Designing a minibinder against a Pseudomonadota DNA-binding protein

The site on this DNA-binding protein from Pseudomonadota mixes arginines and lysines with a tyrosine, a valine, glutamates and small polar residues. A binder has to cover the nonpolar surface while offering partners to the charged and polar groups that it takes away from water. The structures and binding outcomes described here are computed predictions, and none comes from an experiment.

The target, possibly one domain of a larger protein: MNNSFSTPEIRPINWRVNDFCQAHGICRTSFYEEVKRGELKIIKYGSRTLVPDSEAKAWQERRLLGGSA

The starting binder, 90 residues long: SNSSLAALIRAGRFLREFLKDVPEVQEIVKNLDVSEKSRKKLRGIIKEKLKEEFGASEEDAEDDAEDMAQEFINFIRVQKGEEEEEEENN

Predicted complex (target, then binder):
Amino acid sequence: MNNSFSTPEIRPINWRVNDFCQAHGICRTSFYEEVKRGELKIIKYGSRTLVPDSEAKAWQERRLLGGSA
Amino acid sequence: SNSSLAALIRAGRFLREFLKDVPEVQEIVKNLDVSEKSRKKLRGIIKEKLKEEFGASEEDAEDDAEDMAQEFINFIRVQKGEEEEEEENN
């Protein structure tokens, strides 16, 4: 089994949009679709759009349940 | 990959709805216009929509709109290819 389940890198406290999309394999448009639909929450820090890591984890869990449905 | 194609189609449909009230986008979609001129128009329009709808900074909106405009062009290109295949088949 590939050790792809391990995340050896330190997870950020807040994800920038580009890093979030790359890490989760989604395109920019899909990111904004999720935000617009209320499925993914964002915050603003200054002028930057960020995804808190707690939300990133919760979002991934919700997608797993939705994929099962 | 083909799973990326399904994601592209879903994303393209979202962008079409997100931008549906913009006459310039309506013309681009109607004409299946995949030109560089259309891509640049889309980039500017998407940038402003991101700032307005999501409060994105100019810098963040510019970067994201660059990618999203290309994604929308790719979506239109798939639609254009499907129409050309229909004409060629019969």

Each round edits the best design so far, called the template.

Round 1 makes F14L and D60Y. In the template, F14 in helix 1 lies against target T29, Y32, E33 and K36, and D60 in helix 4 forms a salt bridge with target R48. With these edits, predicted affinity falls far below the template's, and no reliable complex emerges. Leucine may cover too little surface, and tyrosine cannot supply the charge, but the two effects are not separated.

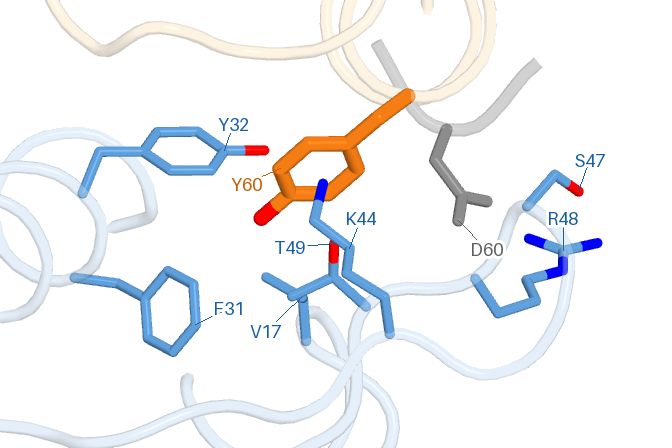
D60Y near target Y32, S47, R48 and T49, with the old side chain gray, the new one orange and target residues blue. These views use one predicted model apiece and draw its polar contacts as dashes; only those that persist from model to model count as bonds in the text.

Round 2 makes R10Y and A11V in helix 1. Binder R10 pairs with target E33, close to the like charge of target R37, and A11 rests on target T29. The edits severely undermine the modelled interaction, leaving the binder's placement uncertain. The lost salt bridge, or crowding of T29 by the branched valine, may outweigh any relief from repulsion.

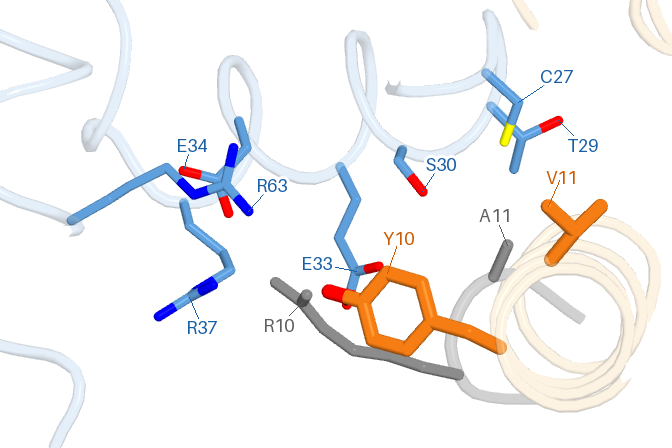
R10Y and A11V beside target T29, E33 and R37.

Round 3 makes L8I and D67A. L8 in helix 1 has no lasting target contact, while D67 in helix 4 lies against target R28 and forms a salt bridge with it. In the computed complex, the variant binds more favorably than the template and replaces it. A67 still touches R28, so this charge pair appears dispensable. The contacts do not explain the gain, which could come from either edit.

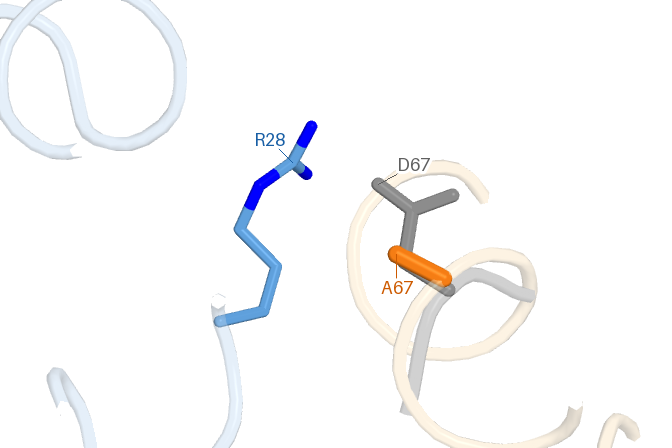
D67A beside target R28.

Round 4 makes F54W and E71K. F54 in helix 3 sits against target Y32, V35 and K36, and its backbone hydrogen-bonds to target K44. E71 in helix 4 touches target C27 and hydrogen-bonds to the target backbone at R28 and T29, as well as to the T29 side chain. Predicted affinity drops sharply relative to the template, with no trustworthy bound structure. Tryptophan may be too large, and lysine cannot accept hydrogen bonds as a carboxylate does.

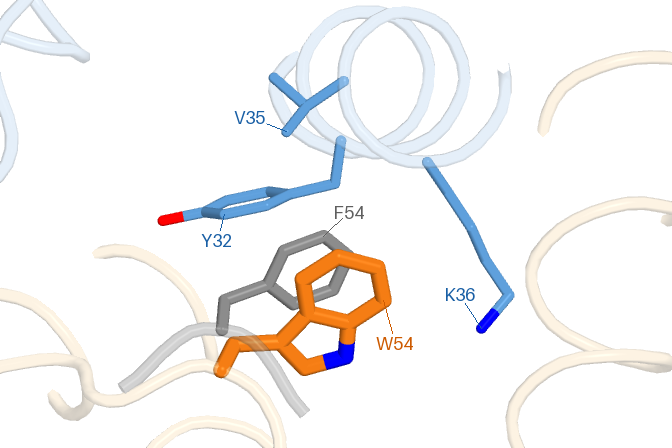
F54W with target Y32, V35 and K36, the variant laid onto the earlier design's pose.

Round 5 makes D64T and N74D in helix 4. D64 touches target R28 and Y32, forming a salt bridge with the first and a hydrogen bond with the second. N74 has no regular partner on the target. The pair greatly weakens the predicted interaction, and the binding arrangement is unresolved. The likelier cause is that neutral threonine cannot serve both of D64's partners.

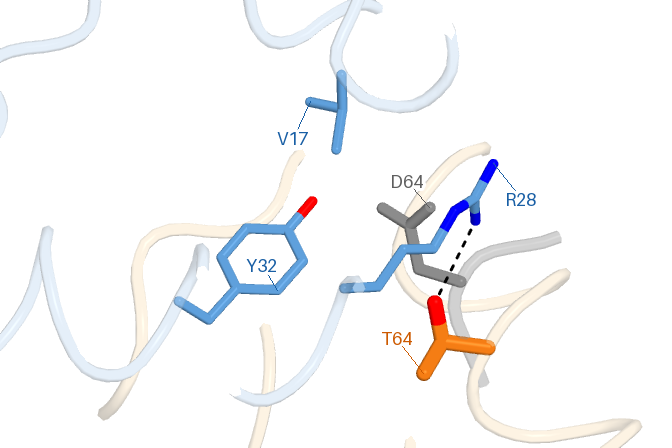
D64T among target V17, R28 and Y32.

Round 6 makes R16L and A56V. Binder R16 in helix 1 makes no persistent target contact, and loop residue A56 only grazes target K44 and T49. The variant is predicted to bind more favorably than the template, and both edits are carried forward. V56 now reaches target Y32, while L16 stays out of the interface. Valine's extra methyl groups plausibly improve packing around the ring, though R16L may also contribute.

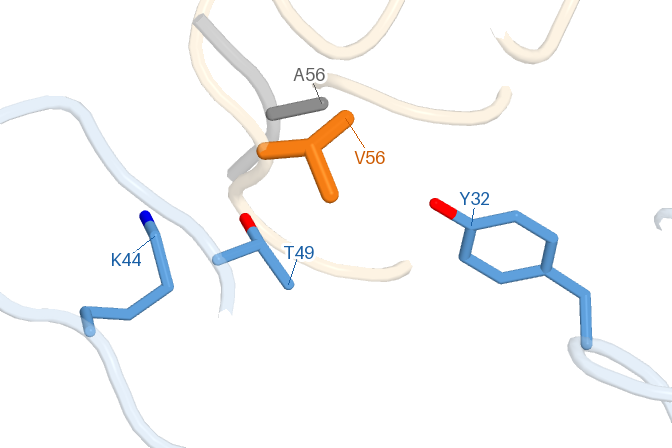
A56V with target Y32, K44 and T49.

Round 7 makes F14L, V56M and D64E. All three template residues touch target Y32. F14 also covers target T29, E33 and K36, and D64 pairs with target R28. Computed affinity is far lower than the template's, and no dependable pose results. One smaller and two longer side chains may spoil the fit around the tyrosine even with charge preserved. F14L has now appeared in two large losses, though never alone.

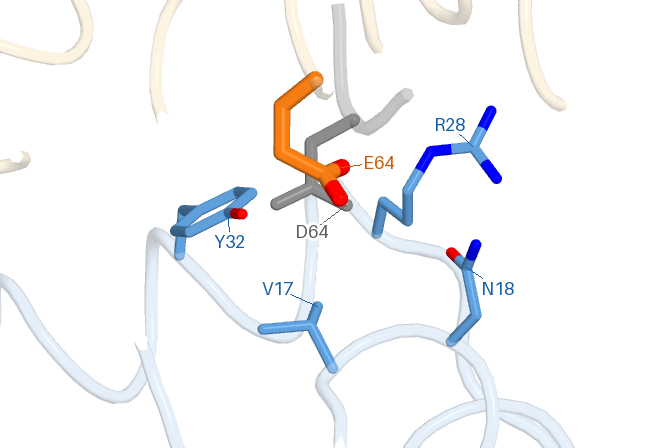
D64E among target V17, N18, R28 and Y32.

Round 8 makes F18Q in helix 1 and E82L and E85L in helix 4. None of the old residues engages the target consistently. The edits reinforce the predicted interaction, and this variant becomes the template. Q18 lies against target K36 and hydrogen-bonds to it, the new leucines find no target partner, and binder L15 eases away from target T29. An amide suits a lysine's charged tip, making Q18 a plausible but unisolated source of the gain.

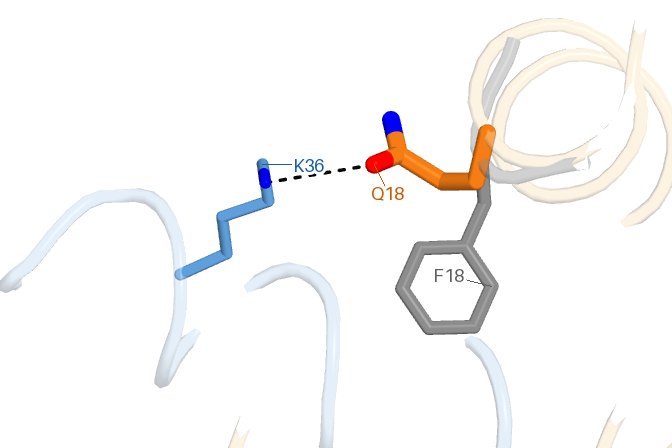
F18Q beside target K36.

Round 9 makes E88P and N90Q at the binder's C-terminal end, outside the interface. In the modelled complex, the variant binds about as favorably as the template, which is retained. Neither new residue reaches the target, and a proline this late in helix 4 probably disturbs little.

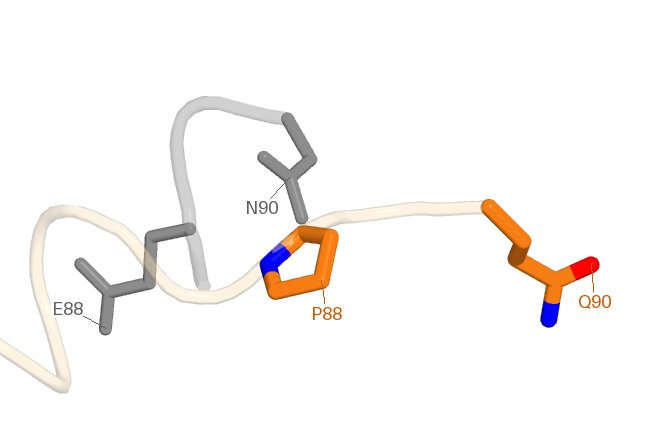
E88P and N90Q, the old binder laid onto the new pose, with no target residue near enough to draw.

Round 10 makes I76L, E87V and N90Q, in helix 4 and the tail, where the old residues hold no stable target contact. Predicted affinity roughly matches the template's, and the edits are not kept. The replacements add no contacts, which probably accounts for the tie.

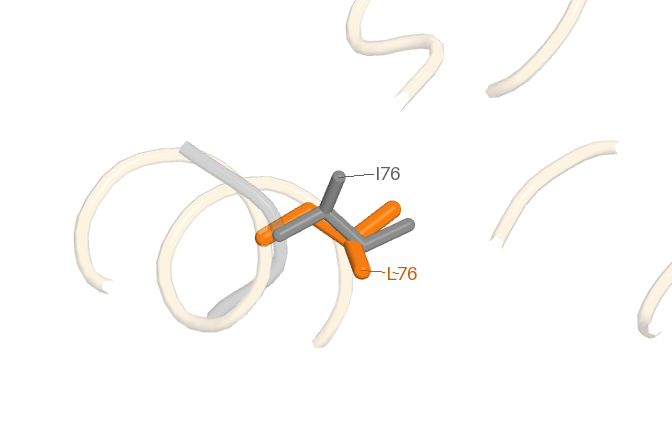
I76L, with no target residue in drawing range.

Round 11 makes E53D and F54Y in helix 3. E53 forms a salt bridge with target K36, and F54 covers target Y32, V35 and K36. The computed interaction is essentially undisturbed, so the template stands. The shorter D53 loses the bridge, while Y54 keeps the phenylalanine's contacts and adds a hydrogen bond to the backbone of target Y32. The changes may cancel, or both may be minor.

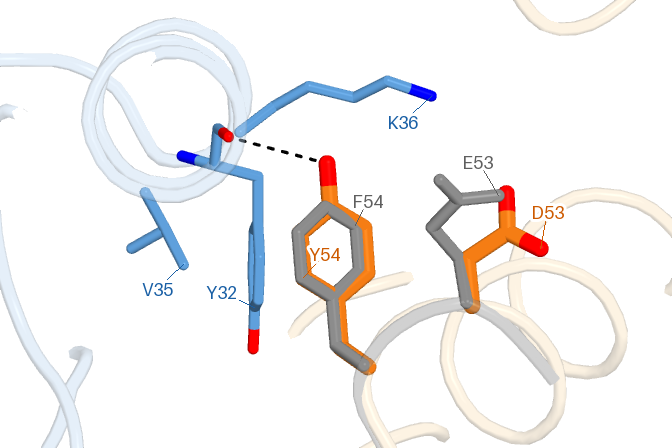
F54Y and E53D beside target Y32, V35 and K36.

Round 12 makes S3N in the binder's opening loop and Q79L in helix 4, both off the binding surface. The variant is expected to bind about as well as the template and is set aside. Neither replacement picks up a target contact.

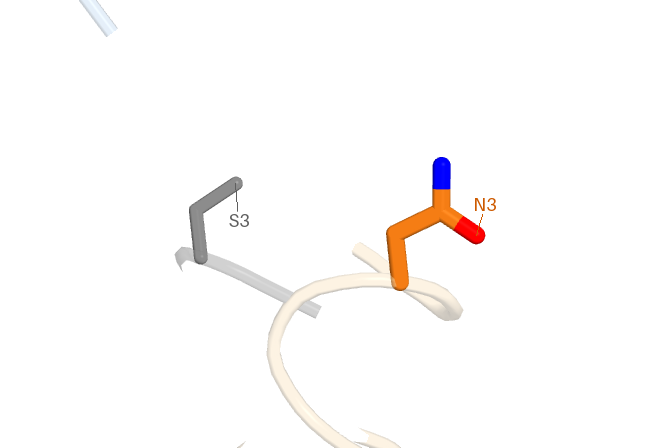
S3N, the old binder laid onto the new pose, with no target residue close enough to show.

Round 13 makes S38A in helix 3, E86P in helix 4 and N90Q in the tail, none replacing a regular target contact. Modelled affinity stays about level, and the template is unchanged. The new residues also remain unengaged, again suggesting that the end of helix 4 tolerates proline.

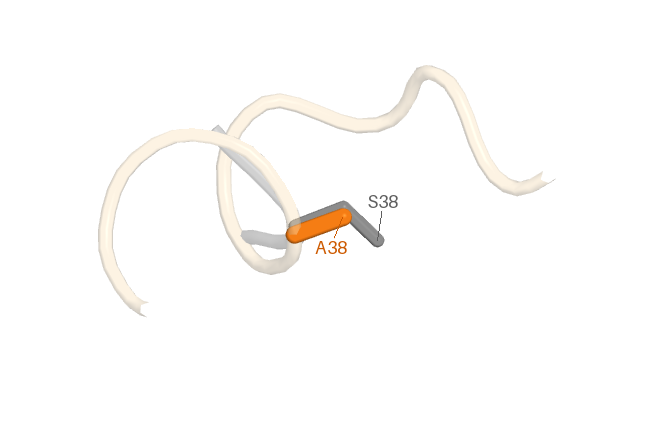
S38A, too far from the target for any of its residues to be drawn.

Round 14 makes S3N together with E58D and E84P in helix 4. The old residues have no settled partners on the target. The edits leave the predicted interaction much as it was and are not adopted. No contacts appear at these positions, and D58 preserves the negative charge.

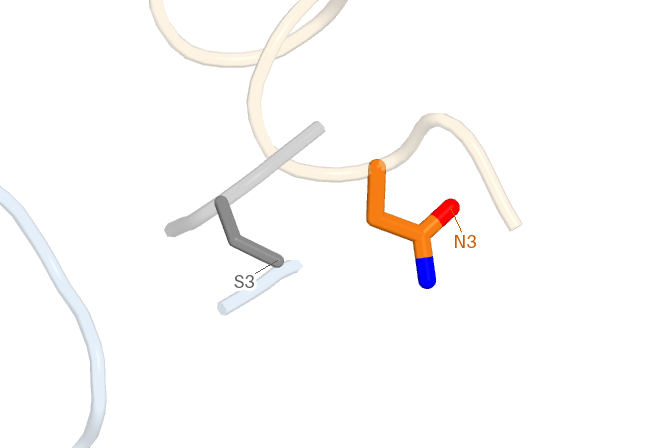
S3N, the old binder overlaid on the new pose, with no target residue near enough to include.

Round 15 makes L15V, A67E and E71I. L15 brushes target T29, A67 touches target R28, and E71 contacts target C27 while hydrogen-bonding to R28 and T29. The variant is predicted to bind far less favorably than the template and has no credible docked position. Isoleucine cannot make E71's hydrogen bonds, a likely cost, though the other edits may share responsibility.

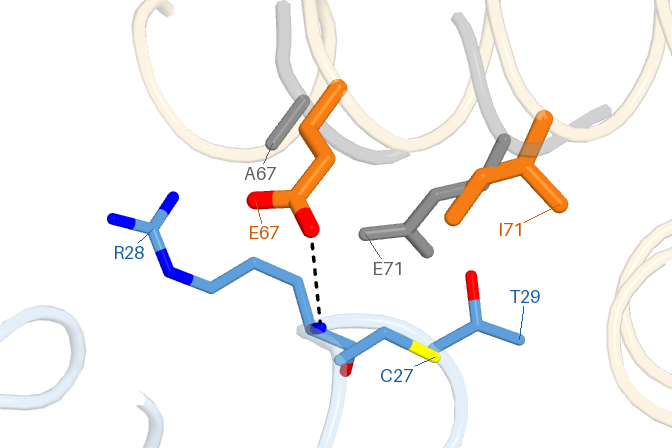
E71I and A67E beside target C27, R28 and T29.

Round 16 makes L50W and S57T. L50 in helix 3 leans on target Y32, and loop residue S57 touches target S47 and hydrogen-bonds to its backbone. Predicted affinity decreases steeply relative to the template. Both replacements keep those contacts, and binder L15 settles back onto target T29, so the contacts do not explain the loss. Strain from fitting a bulky tryptophan beside Y32 is one possibility.

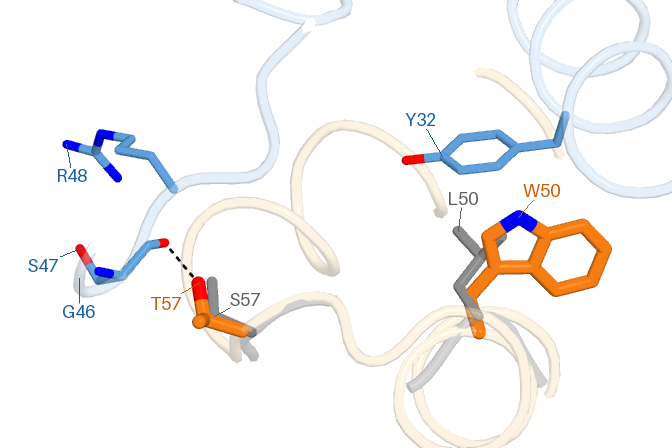
S57T and L50W with target Y32, G46, S47 and R48.

Round 17 makes N2H, L15Y and D60Y. Binder N2 is outside the interface, L15 skims target T29, and D60 pairs with target R48 and hydrogen-bonds to the backbone of target T49. The edits badly undermine the computed interaction, and the binder cannot be placed reliably. Both variants carrying D60Y fare poorly, which suggests that the acid matters, although a large ring at position 15 could also crowd the target.

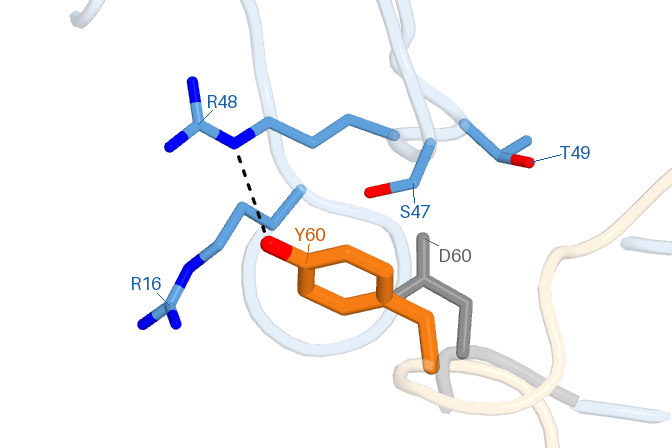
D60Y among target R16, S47, R48 and T49.

Round 18 makes Q18V and E71F. Q18 hydrogen-bonds to target K36, and E71 to target R28 and T29. In the predicted complex, the variant binds much less favorably than the template. V18 loses K36, F71 lies against target C27 and T29 without hydrogen bonds, and binder L15 regains its contact with T29. Nonpolar packing seems a poor substitute for the lost polar bonds.

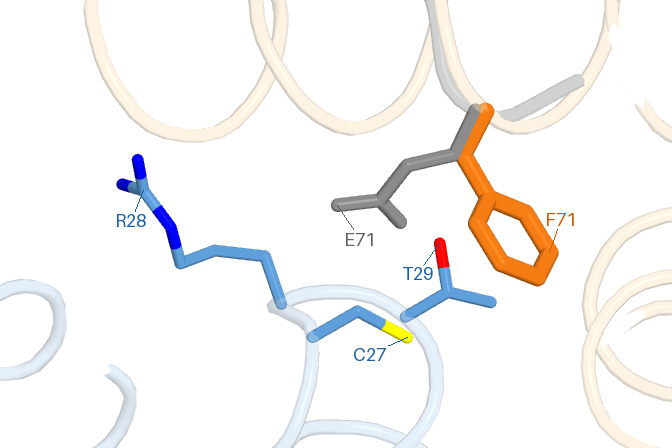
E71F beside target C27, R28 and T29.

Round 19 makes Q18E, F54Y and E71N. Q18 bonds to target K36, F54 covers target Y32, V35 and K36, and E71 holds the target segment from C27 to T29. Predicted affinity is lower than the template's, and the edits are dropped. E18 forms a salt bridge with K36, and Y54 again bonds to the Y32 backbone. N71 keeps the C27 contact and a bond to T29 but loses the backbone bonds. That loss is a likely cause, since every tested replacement of E71 removes the carboxylate and accompanies a decline.

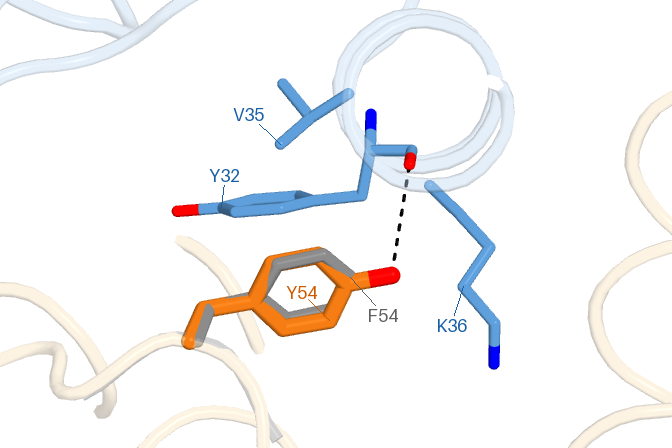
F54Y beside target Y32, V35 and K36.

The best design is the template from round 8, which carries L8I, R16L, F18Q, A56V, D67A, E82L and E85L. It is predicted to bind far better than the starting binder, and its interface is modelled with confidence.

Its sequence: SNSSLAAIIRAGRFLLEQLKDVPEVQEIVKNLDVSEKSRKKLRGIIKEKLKEEFGVSEEDAEDDAEAMAQEFINFIRVQKGLEELEEENN

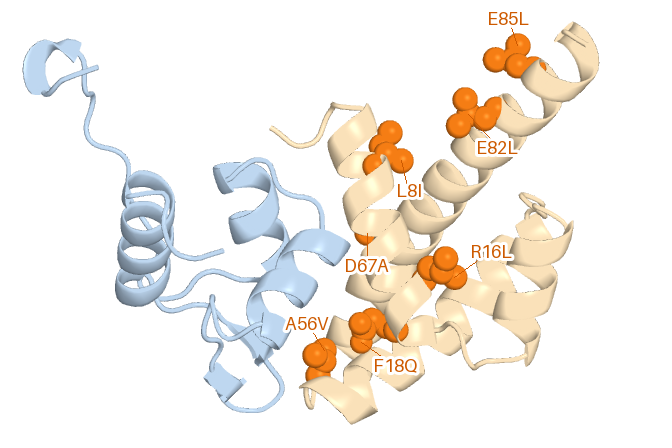
The whole final complex, with the target pale blue, the binder pale orange and side chains that differ from the start as orange spheres.

The predictions favor a binder that surrounds target Y32 with closely fitted nonpolar side chains: aromatic rings at 14 and 54, leucine at 50, valine at 56 and methionine at 68. Tyrosine appears acceptable at 54. Alanines at binder positions 11 and 67 sit against target T29 and R28, respectively. Because every variant combines edits, these individual preferences are inferences.

Around that patch, the predictions favor precisely placed polar groups. Binder E71 bonds to the target backbone at R28 and T29, D64 links target R28 and Y32, and D60 joins target R48 and T49. Binder E59 and D63 add salt bridges to target R48 and R28, respectively. Binder Q18 and E53 meet target K36, R10 pairs with target E33, and S57 bonds to the backbone of target S47.

The changes to avoid, judging by the predicted losses, are replacing the acids at binder positions 60, 64 and 71, shrinking F14, altering R10 and A11 together, and putting tryptophan at 50 or 54. Edits near the binder's ends, made without disturbing the interface, mostly leave predicted binding where it was.